Designing a minibinder against an Oligella single-stranded DNA-binding protein

How do you grip a surface made mostly of charged and small polar residues? This site on the single-stranded DNA-binding protein from Oligella offers a strand, a bit of helix and stretches of loop, and polar groups buried there need partners to replace the water they lose. All binding effects and structures here come from prediction, with nothing measured at the bench.

Target: MANLNKILIIGRLGADPEERTTQSGMSVSNFSVATTYKSKQGKETEWFKVTFFDRLAEVCNQYLAKGSLVYIEGRIKTEKYTDRDGIDRYVTKVIGEKLQMLGGRDDNQQSNNWGSQTKGETATNSYAQA

Starting binder: SLRVRISLRVVVPEKDAEAAGRVTRRYIRAMRRPGITKREARRIYRELARELVRMVRSGEISDFDLGGTVSDQ

Here is the predicted structure of the unmutated complex.
Amino acid sequence: MANLNKILIIGRLGADPEERTTQSGMSVSNFSVATTYKSKQGKETEWFKVTFFDRLAEVCNQYLAKGSLVYIEGRIKTEKYTDRDGIDRYVTKVIGEKLQMLGGRDDNQQSNNWGSQTKGETATNSYAQA
Amino acid sequence: SLRVRISLRVVVPEKDAEAAGRVTRRYIRAMRRPGITKREARRIYRELARELVRMVRSGEISDFDLGGTVSDQ
Repeated sequence: MANLNKILIIGRLGADPEERTTQSGMSVSNFSVATTYKSKQGKETEWFKVTFFDRLAEVCNQYLAKGSLVYIEGRIKTEKYTDRDGIDRYVTKVIGEKLQMLGGRDDNQQSNNWGSQTKGETATNSYAQA
Repeated sequence: SLRVRISLRVVVPEKDAEAAGRVTRRYIRAMRRPGITKREARRIYRELARELVRMVRSGEISDFDLGGTVSDQ
């Protein structure tokens, strides 16, 4: 094997997954996972933006929630996008290749007050809002 | 009492906005039902996704980007 790009993570979801669907009907799941390192000097938390596709995305969307403990294997990918001000931005994410649910989905602790409630919303860009 | 928080985003080309908007509003209305469960909201999301795919396949719209979250609060 001439190249290796692999990351292994055990951590907890920071929020429920965002479900996405492409025009071809492909399922996507986006979420963040927190890991914590402990040392004599204290704790350090690292956040990973994770994306799964296809069947694994469907599993994530259906079964994962805020606080879910997961084992993830994947690869690192840095993606470029241009923001609304025309500035190039880079985001590094984990493209998930293996998922294992490790147990205990606790009810989420209220980390926020009940905020605004929205049953739906739409957005517009160079495409029109639906 | 428990509530379900729903965030939904549908983006289409401007030429397709009227057709996609009519369909999307129907599904948003179904999601606004008092007492909707997380499971029901996800089912409605998947129905909307299938309908948008059919509309692309038929040529009624040219493209879409659909996303959302459904959470218990």

Substitutions are always in the 73-residue binder, and target residues are labelled as such. Each mutant is built on and compared with the reference, the best design so far, which changes only where stated.

1. p.Val56Tyr and p.Leu66Ile. Helical Val56 grazes target Gln23, while strand residue Leu66 rests on target Thr21 and pairs with its backbone. The mutant is predicted to strengthen binding and becomes the reference. Tyr56 lies against target Gln23 and hydrogen-bonds to it; Ile66 keeps the packing but not the backbone bond. Binder Arg9, Arg57 and Asp63 also gain polar contacts. Tyrosine's reach may help, though neither substitution is isolated.

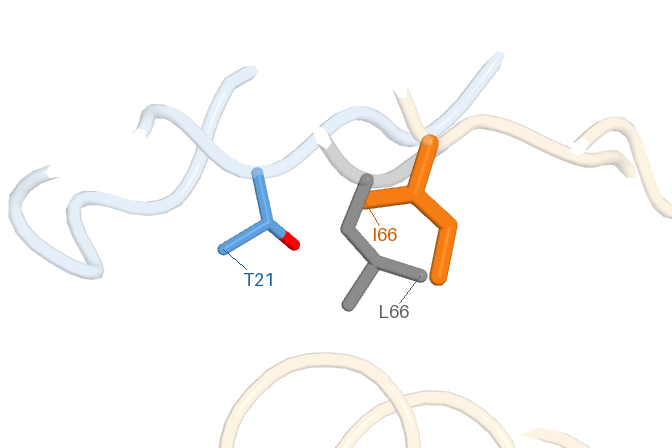
p.Leu66Ile beside target Thr21, with the old side chain gray, the new one orange and the target's residues blue. In every panel, a dashed line is a polar contact in that particular model; the text follows the consensus of the predictions, so the two can differ.

2. p.Arg9Asp, p.Val11Pro, p.Arg42Ile and p.Asp63Glu. Arg9 forms a salt bridge with target Glu18, Val11 has no steady partner, Arg42 brushes target Glu19, Asn61 and Gln62, and Asp63 hydrogen-bonds to target Gln23. The calculation strongly disfavors this set. The salt bridge and hydrogen bond both go. Reversing a charge near glutamate and putting proline in a strand are both plausible culprits.

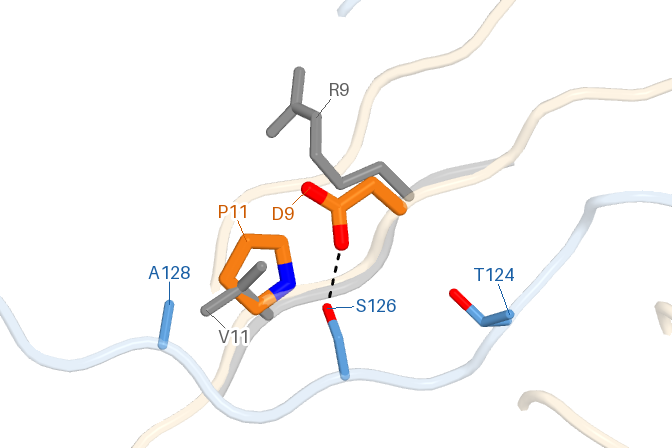
p.Arg9Asp and p.Val11Pro with target Thr124, Ser126 and Ala128, the old binder overlaid on the new pose.

3. p.Ile66Ser. Ile66 sits against target Thr21. This single change is expected to hurt badly. Serine only skims target residues 19 to 21, and binder Tyr45 loses its bond to the target Thr21 backbone. Hydrophobic bulk probably covers the threonine and steadies neighboring contacts.

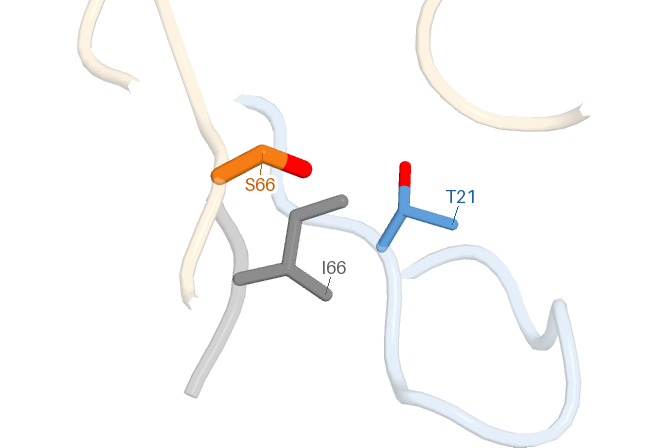
p.Ile66Ser next to target Thr21.

4. p.Val12Glu and p.Gln73Glu. Neither loop residue has a stable target contact. Binding is predicted to weaken. The glutamates find no partners, and the binder moves, breaking its Arg9 bridge to target Glu18. Extra negative charge may suit this acidic strand poorly, but direct contacts offer no explanation.

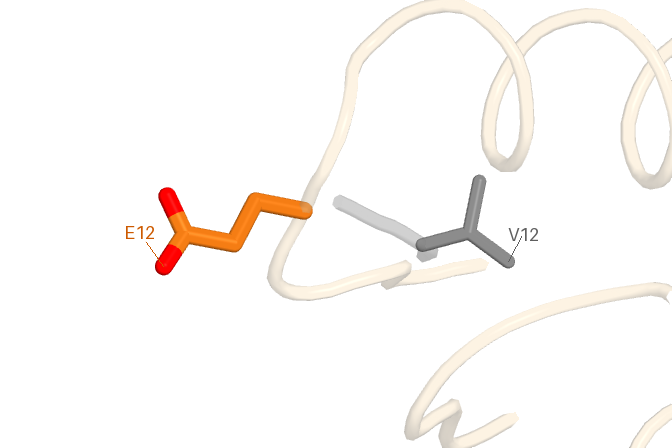
p.Val12Glu, the old binder overlaid on the new pose, with no target residue near enough to draw.

5. p.Arg42Gln and p.Ala49Ile. On the second helix, Arg42 lightly contacts target Glu19, Asn61 and Gln62, and Ala49 nestles against target Thr21. The pair is heavily disfavored by the calculation. No reliable binding arrangement emerges, so new contacts cannot be assigned. Lost charge or crowding by isoleucine could be responsible.

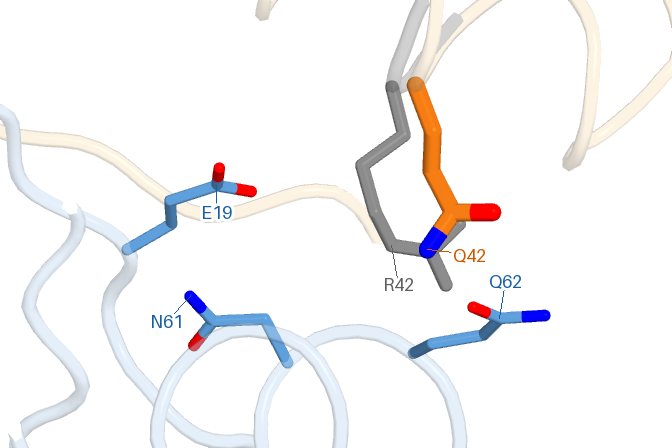
p.Arg42Gln with target Glu19, Asn61 and Gln62, the mutant overlaid on the earlier design's pose.

6. p.Glu14Gln and p.Arg57Ile. Glu14 grazes target Ala128, and Arg57 hydrogen-bonds to the target Ser24 backbone. Together they are predicted to diminish binding. Gln14 skims target Ser126 and Tyr127, while Ile57 loses contact. Isoleucine's side chain cannot donate a hydrogen bond, which may account for the loss.

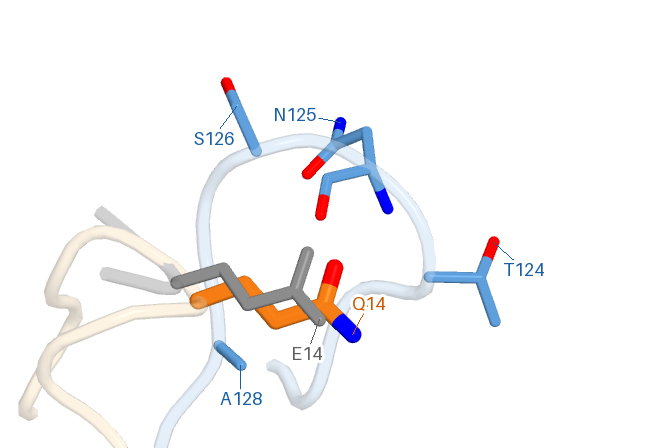
p.Glu14Gln near target Thr124, Asn125, Ser126 and Ala128.

7. p.Glu14Arg and p.Arg46Asp. These helical residues make slight contact with target Ala128 and Glu19, respectively. The double charge reversal is predicted to weaken binding sharply. The binder docks differently, with Arg14 bridging to target Glu19 and Asp46 to target Lys80. The new salt bridges apparently cannot compensate for abandoning the previous arrangement.

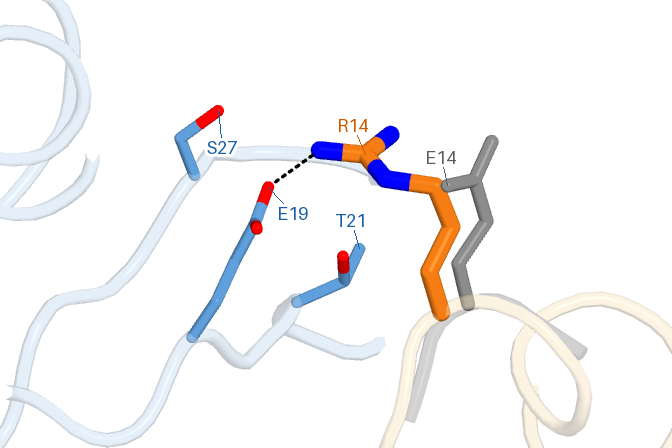
p.Glu14Arg with target Glu19, Thr21 and Ser27, the old binder overlaid on the new pose.

8. p.Tyr45Trp and p.Asp63Met. Helical Tyr45 lies across target Glu19 and Arg20 and hydrogen-bonds to both backbone and side chain of target Thr21; Asp63 bonds to target Gln23. The changes are expected to hurt. Trp45 retains only packing against target Glu19, and Met63 makes no hydrogen bond. Losing the tyrosine hydroxyl likely matters, even though binder Arg42 and Arg46 gain salt bridges.

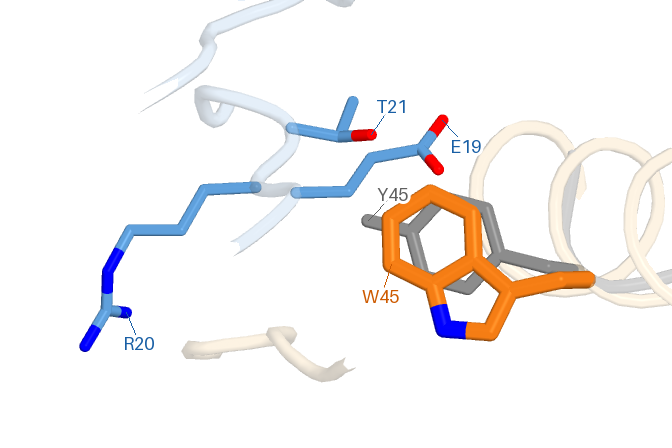
p.Tyr45Trp with target Glu19, Arg20 and Thr21, the old binder overlaid on the new pose.

9. p.Ser7Asp and p.Asp63Tyr. Ser7 has no lasting partner, and Asp63 hydrogen-bonds to target Gln23. Predicted binding is essentially unchanged. Asp7 stays unengaged and Tyr63 merely brushes target Gln23, to which the backbone of binder Phe64 now bonds. The Asp63 bond thus looks replaceable, pointing toward Trp45 as the problem in mutant 8.

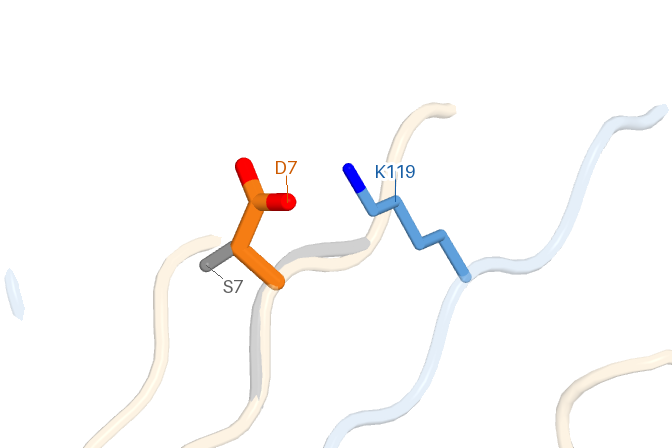
p.Ser7Asp near target Lys119, the old binder overlaid on the new pose.

10. p.Val4Ala, p.Pro13Arg, p.Arg57Lys and p.Gly67His. Val4 grazes target Gln117, Pro13 has no steady contact, Arg57 bonds to the target Ser24 backbone, and Gly67 skims target residues 18 to 20. The calculation disfavors the combination. His67 hydrogen-bonds to target Glu18 and presses against it and target Arg20, but the Arg9 bridge disappears and Lys57 forms no bond. Histidine may simply displace an existing partner, though three other changes cloud this.

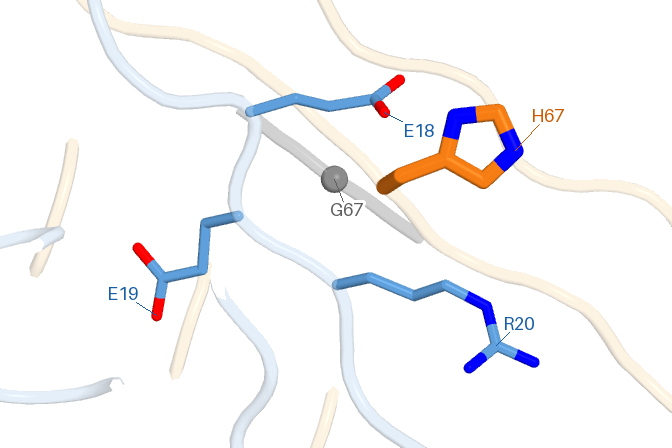
p.Gly67His beside target Glu18, Glu19 and Arg20.

11. p.Arg42Ser and p.Asp72Ser. Arg42 lightly meets target Glu19, Asn61 and Gln62; Asp72 has no regular partner. Weaker binding is predicted. Neither serine engages the target. Like the other Arg42 replacements, this one is not isolated, but it suggests that length and positive charge are useful there.

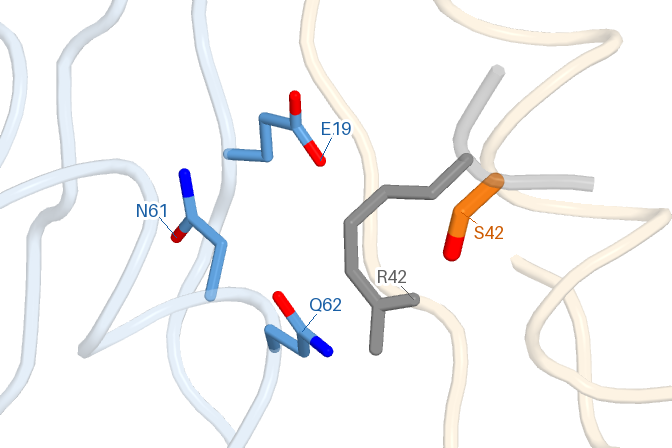
p.Arg42Ser with target Glu19, Asn61 and Gln62.

12. p.Gly68Leu. Gly68, in the second strand, pairs backbone to backbone with target Glu19. The substitution is predicted to boost binding and is carried forward. The pairing persists, binder Lys38 gains a bridge to target Asp16, and binder Arg42 engages target Glu19 and the target Pro17 backbone. Tyr56 loses its hydrogen bond. Leucine adds no clear contact itself, so it may act by firming up the strand or adjusting how it sits.

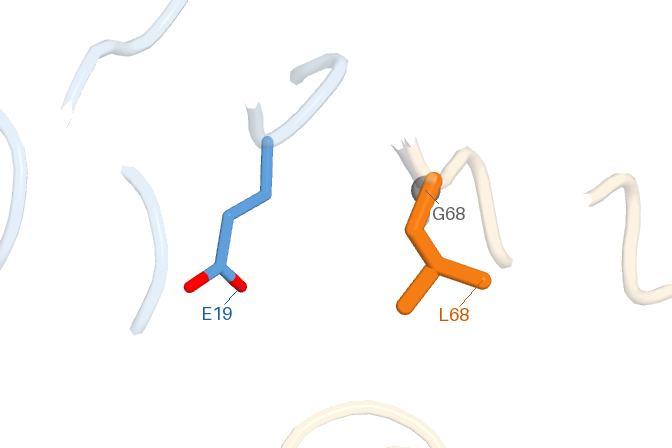
p.Gly68Leu beside target Glu19.

13. p.Pro34Ser. This loop proline just reaches target Ser116. The calculation is about indifferent to the swap. Serine loses that faint contact, which presumably contributes little.

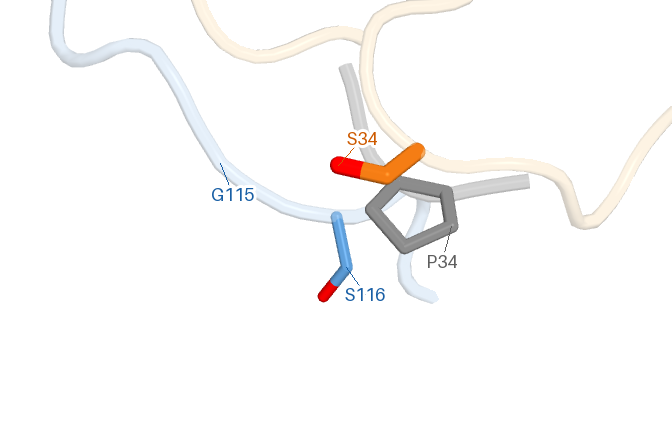
p.Pro34Ser near target Gly115 and Ser116.

14. p.Leu8Ser, p.Gly35Ala, p.Ile66Ser and p.Leu68Ile. Leu8 grazes target Glu121, Gly35 target Ser116, and Ile66 now only skims target residues 19 to 21; Leu68 pairs with target Glu19. The set is expected to hurt. Ile68 keeps the pairing and adds packing, but binder Tyr45 comes away from target Arg20. Ser66 is a suspect given mutant 3, so isoleucine cannot be judged separately.

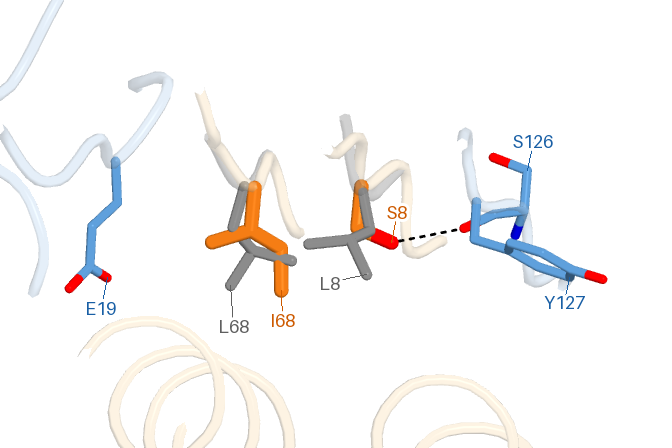
p.Leu8Ser and p.Leu68Ile with target Glu19, Ser126 and Tyr127, the old binder overlaid on the new pose.

15. p.Ala17Trp and p.Leu68Tyr. Helical Ala17 has no steady contact, and Leu68 pairs with target Glu19. This mutant is predicted to diminish binding. Trp17 finds no partner. Tyr68 keeps the pairing and leans on target Glu19, but binder Arg46 loses its bridge to that glutamate and Arg42 its bonds to the target backbone. Either bulky ring could be upsetting the fit.

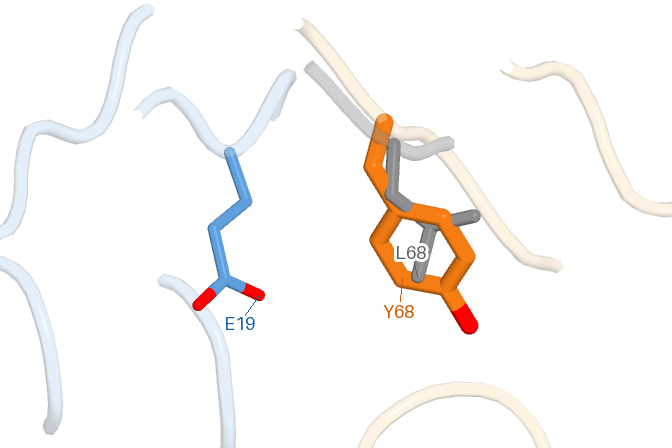
p.Leu68Tyr beside target Glu19, the old binder overlaid on the new pose.

16. p.Arg3Leu and p.Ala49Gly. Arg3 brushes target Ser116 and Gln117, while Ala49 rests on target Thr21. The calculation disfavors the pair. Both positions lose contact, and binder Val53 leaves target Gly25. Glycine removes a methyl group and tends to loosen helices; with mutant 5, this hints that alanine is a good size here.

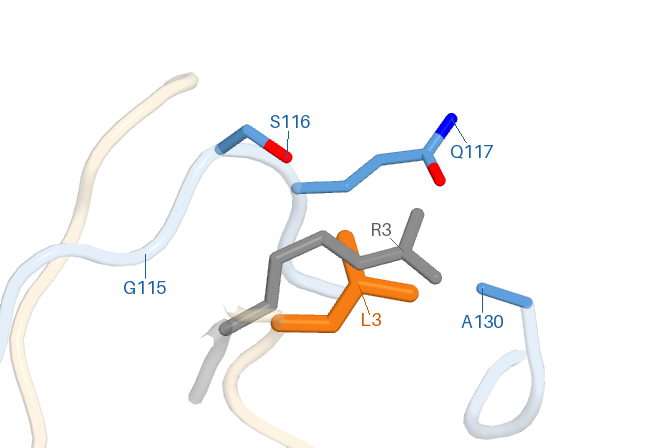
p.Arg3Leu near target Gly115, Ser116, Gln117 and Ala130.

17. p.Ser7Asn, p.Met31Leu, p.Arg57His and p.Thr69Ile. Ser7 and Met31 lack steady partners, Arg57 bonds to the target Ser24 backbone, and Thr69 grazes target Glu18. The group is expected to help and becomes the reference. Ile69 settles against target Glu18, His57 and binder Phe64 bond to target Gln23, and Asn7 and Leu31 brush target Glu121 and Thr118, respectively. Closer packing may outweigh the loss of the Lys38 and Arg42 salt bridges, but no single substitution can be credited.

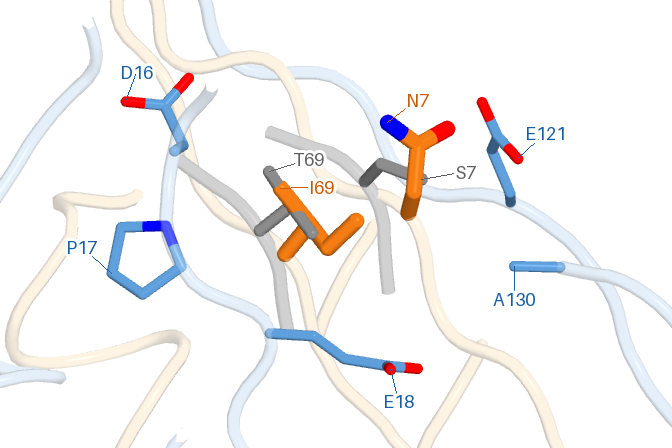
p.Thr69Ile and p.Ser7Asn with target Asp16, Pro17, Glu18, Glu121 and Ala130.

18. p.Asn7Ile, p.Glu14Thr, p.Arg32Gln and p.Ile69Leu. Asn7 and Glu14 skim target Glu121 and Ser126, Arg32 is unengaged, and Ile69 lies against target Glu18. Binding is predicted to weaken. Leu69 keeps that packing and Thr14 bonds to the target Gln129 backbone, but binder Phe64 loses its packing against target Thr22 and its bond to target Gln23. Those losses may outweigh gains elsewhere.

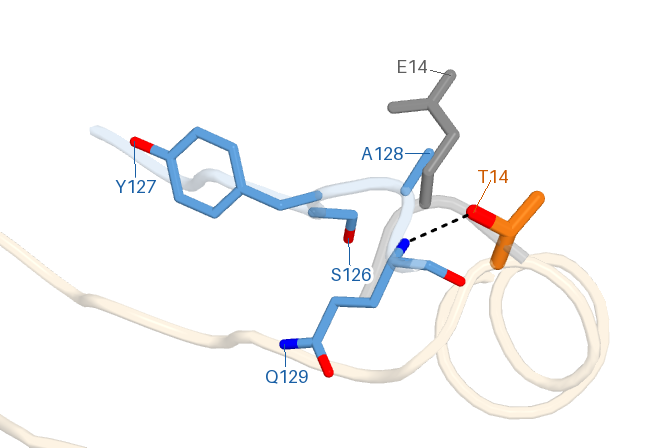
p.Glu14Thr with target Ser126, Tyr127, Ala128 and Gln129.

19. p.Ser1Gln. The terminal serine has no persistent target contact. The change is predicted to leave binding about the same. Glutamine finds no partner either, as might be expected of a free chain end.

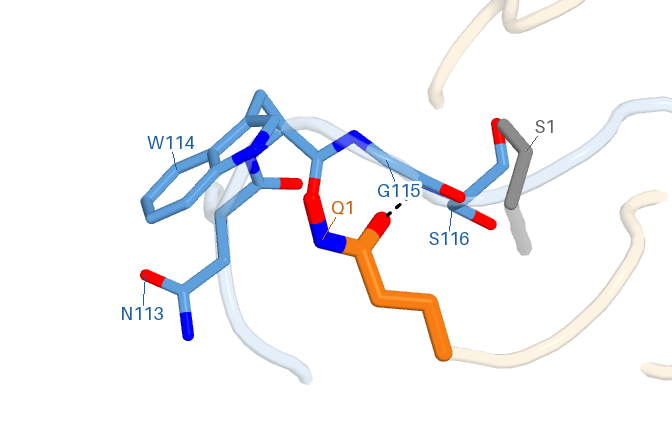
p.Ser1Gln near target residues Asn113 to Ser116, the old binder overlaid on the new pose.

The best design is mutant 17, which combines the substitutions of mutants 1, 12 and 17. Its interface is confidently modelled, and it is predicted to bind far better than the start.

Final binder: SLRVRINLRVVVPEKDAEAAGRVTRRYIRALRRPGITKREARRIYRELARELVRMYHSGEISDFDIGLIVSDQ

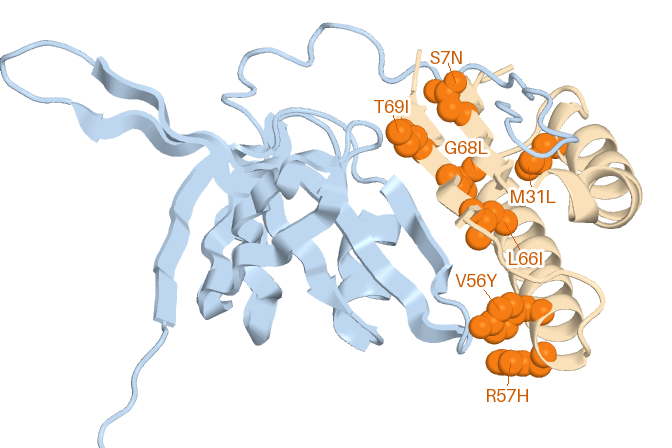
The final complex, target pale blue and binder pale orange, with side chains that differ from the start as orange spheres.

The predictions favor a binder that grips target Glu18 through Gln23. Pair the backbone of position 68 with target Glu19, using leucine rather than glycine. Around target Thr21, keep hydrophobic bulk at 66, the Tyr45 hydroxyl and a small Ala49. Around target Gln23, the preferred design uses aromatic residues at 56 and 64 and a hydrogen-bond donor at 57. Binder Arg9 and Ile69 meet target Glu18, Arg46 meets target Glu19, Asp65 meets target Arg20, and Arg42 reaches target Asn61 and Gln62. Binder Val4 and Ile6 also pair with the backbone of target Gln117 and Lys119, though no mutant isolates that contact.

The calculations argue against serine at 66 most clearly. From combined substitutions, they also caution against tryptophan at 45, resizing Ala49, replacing Arg42, and putting acids at 9 or 46. Positions 1, 34 and 63 appear more forgiving, and an added salt bridge does not by itself predict stronger binding.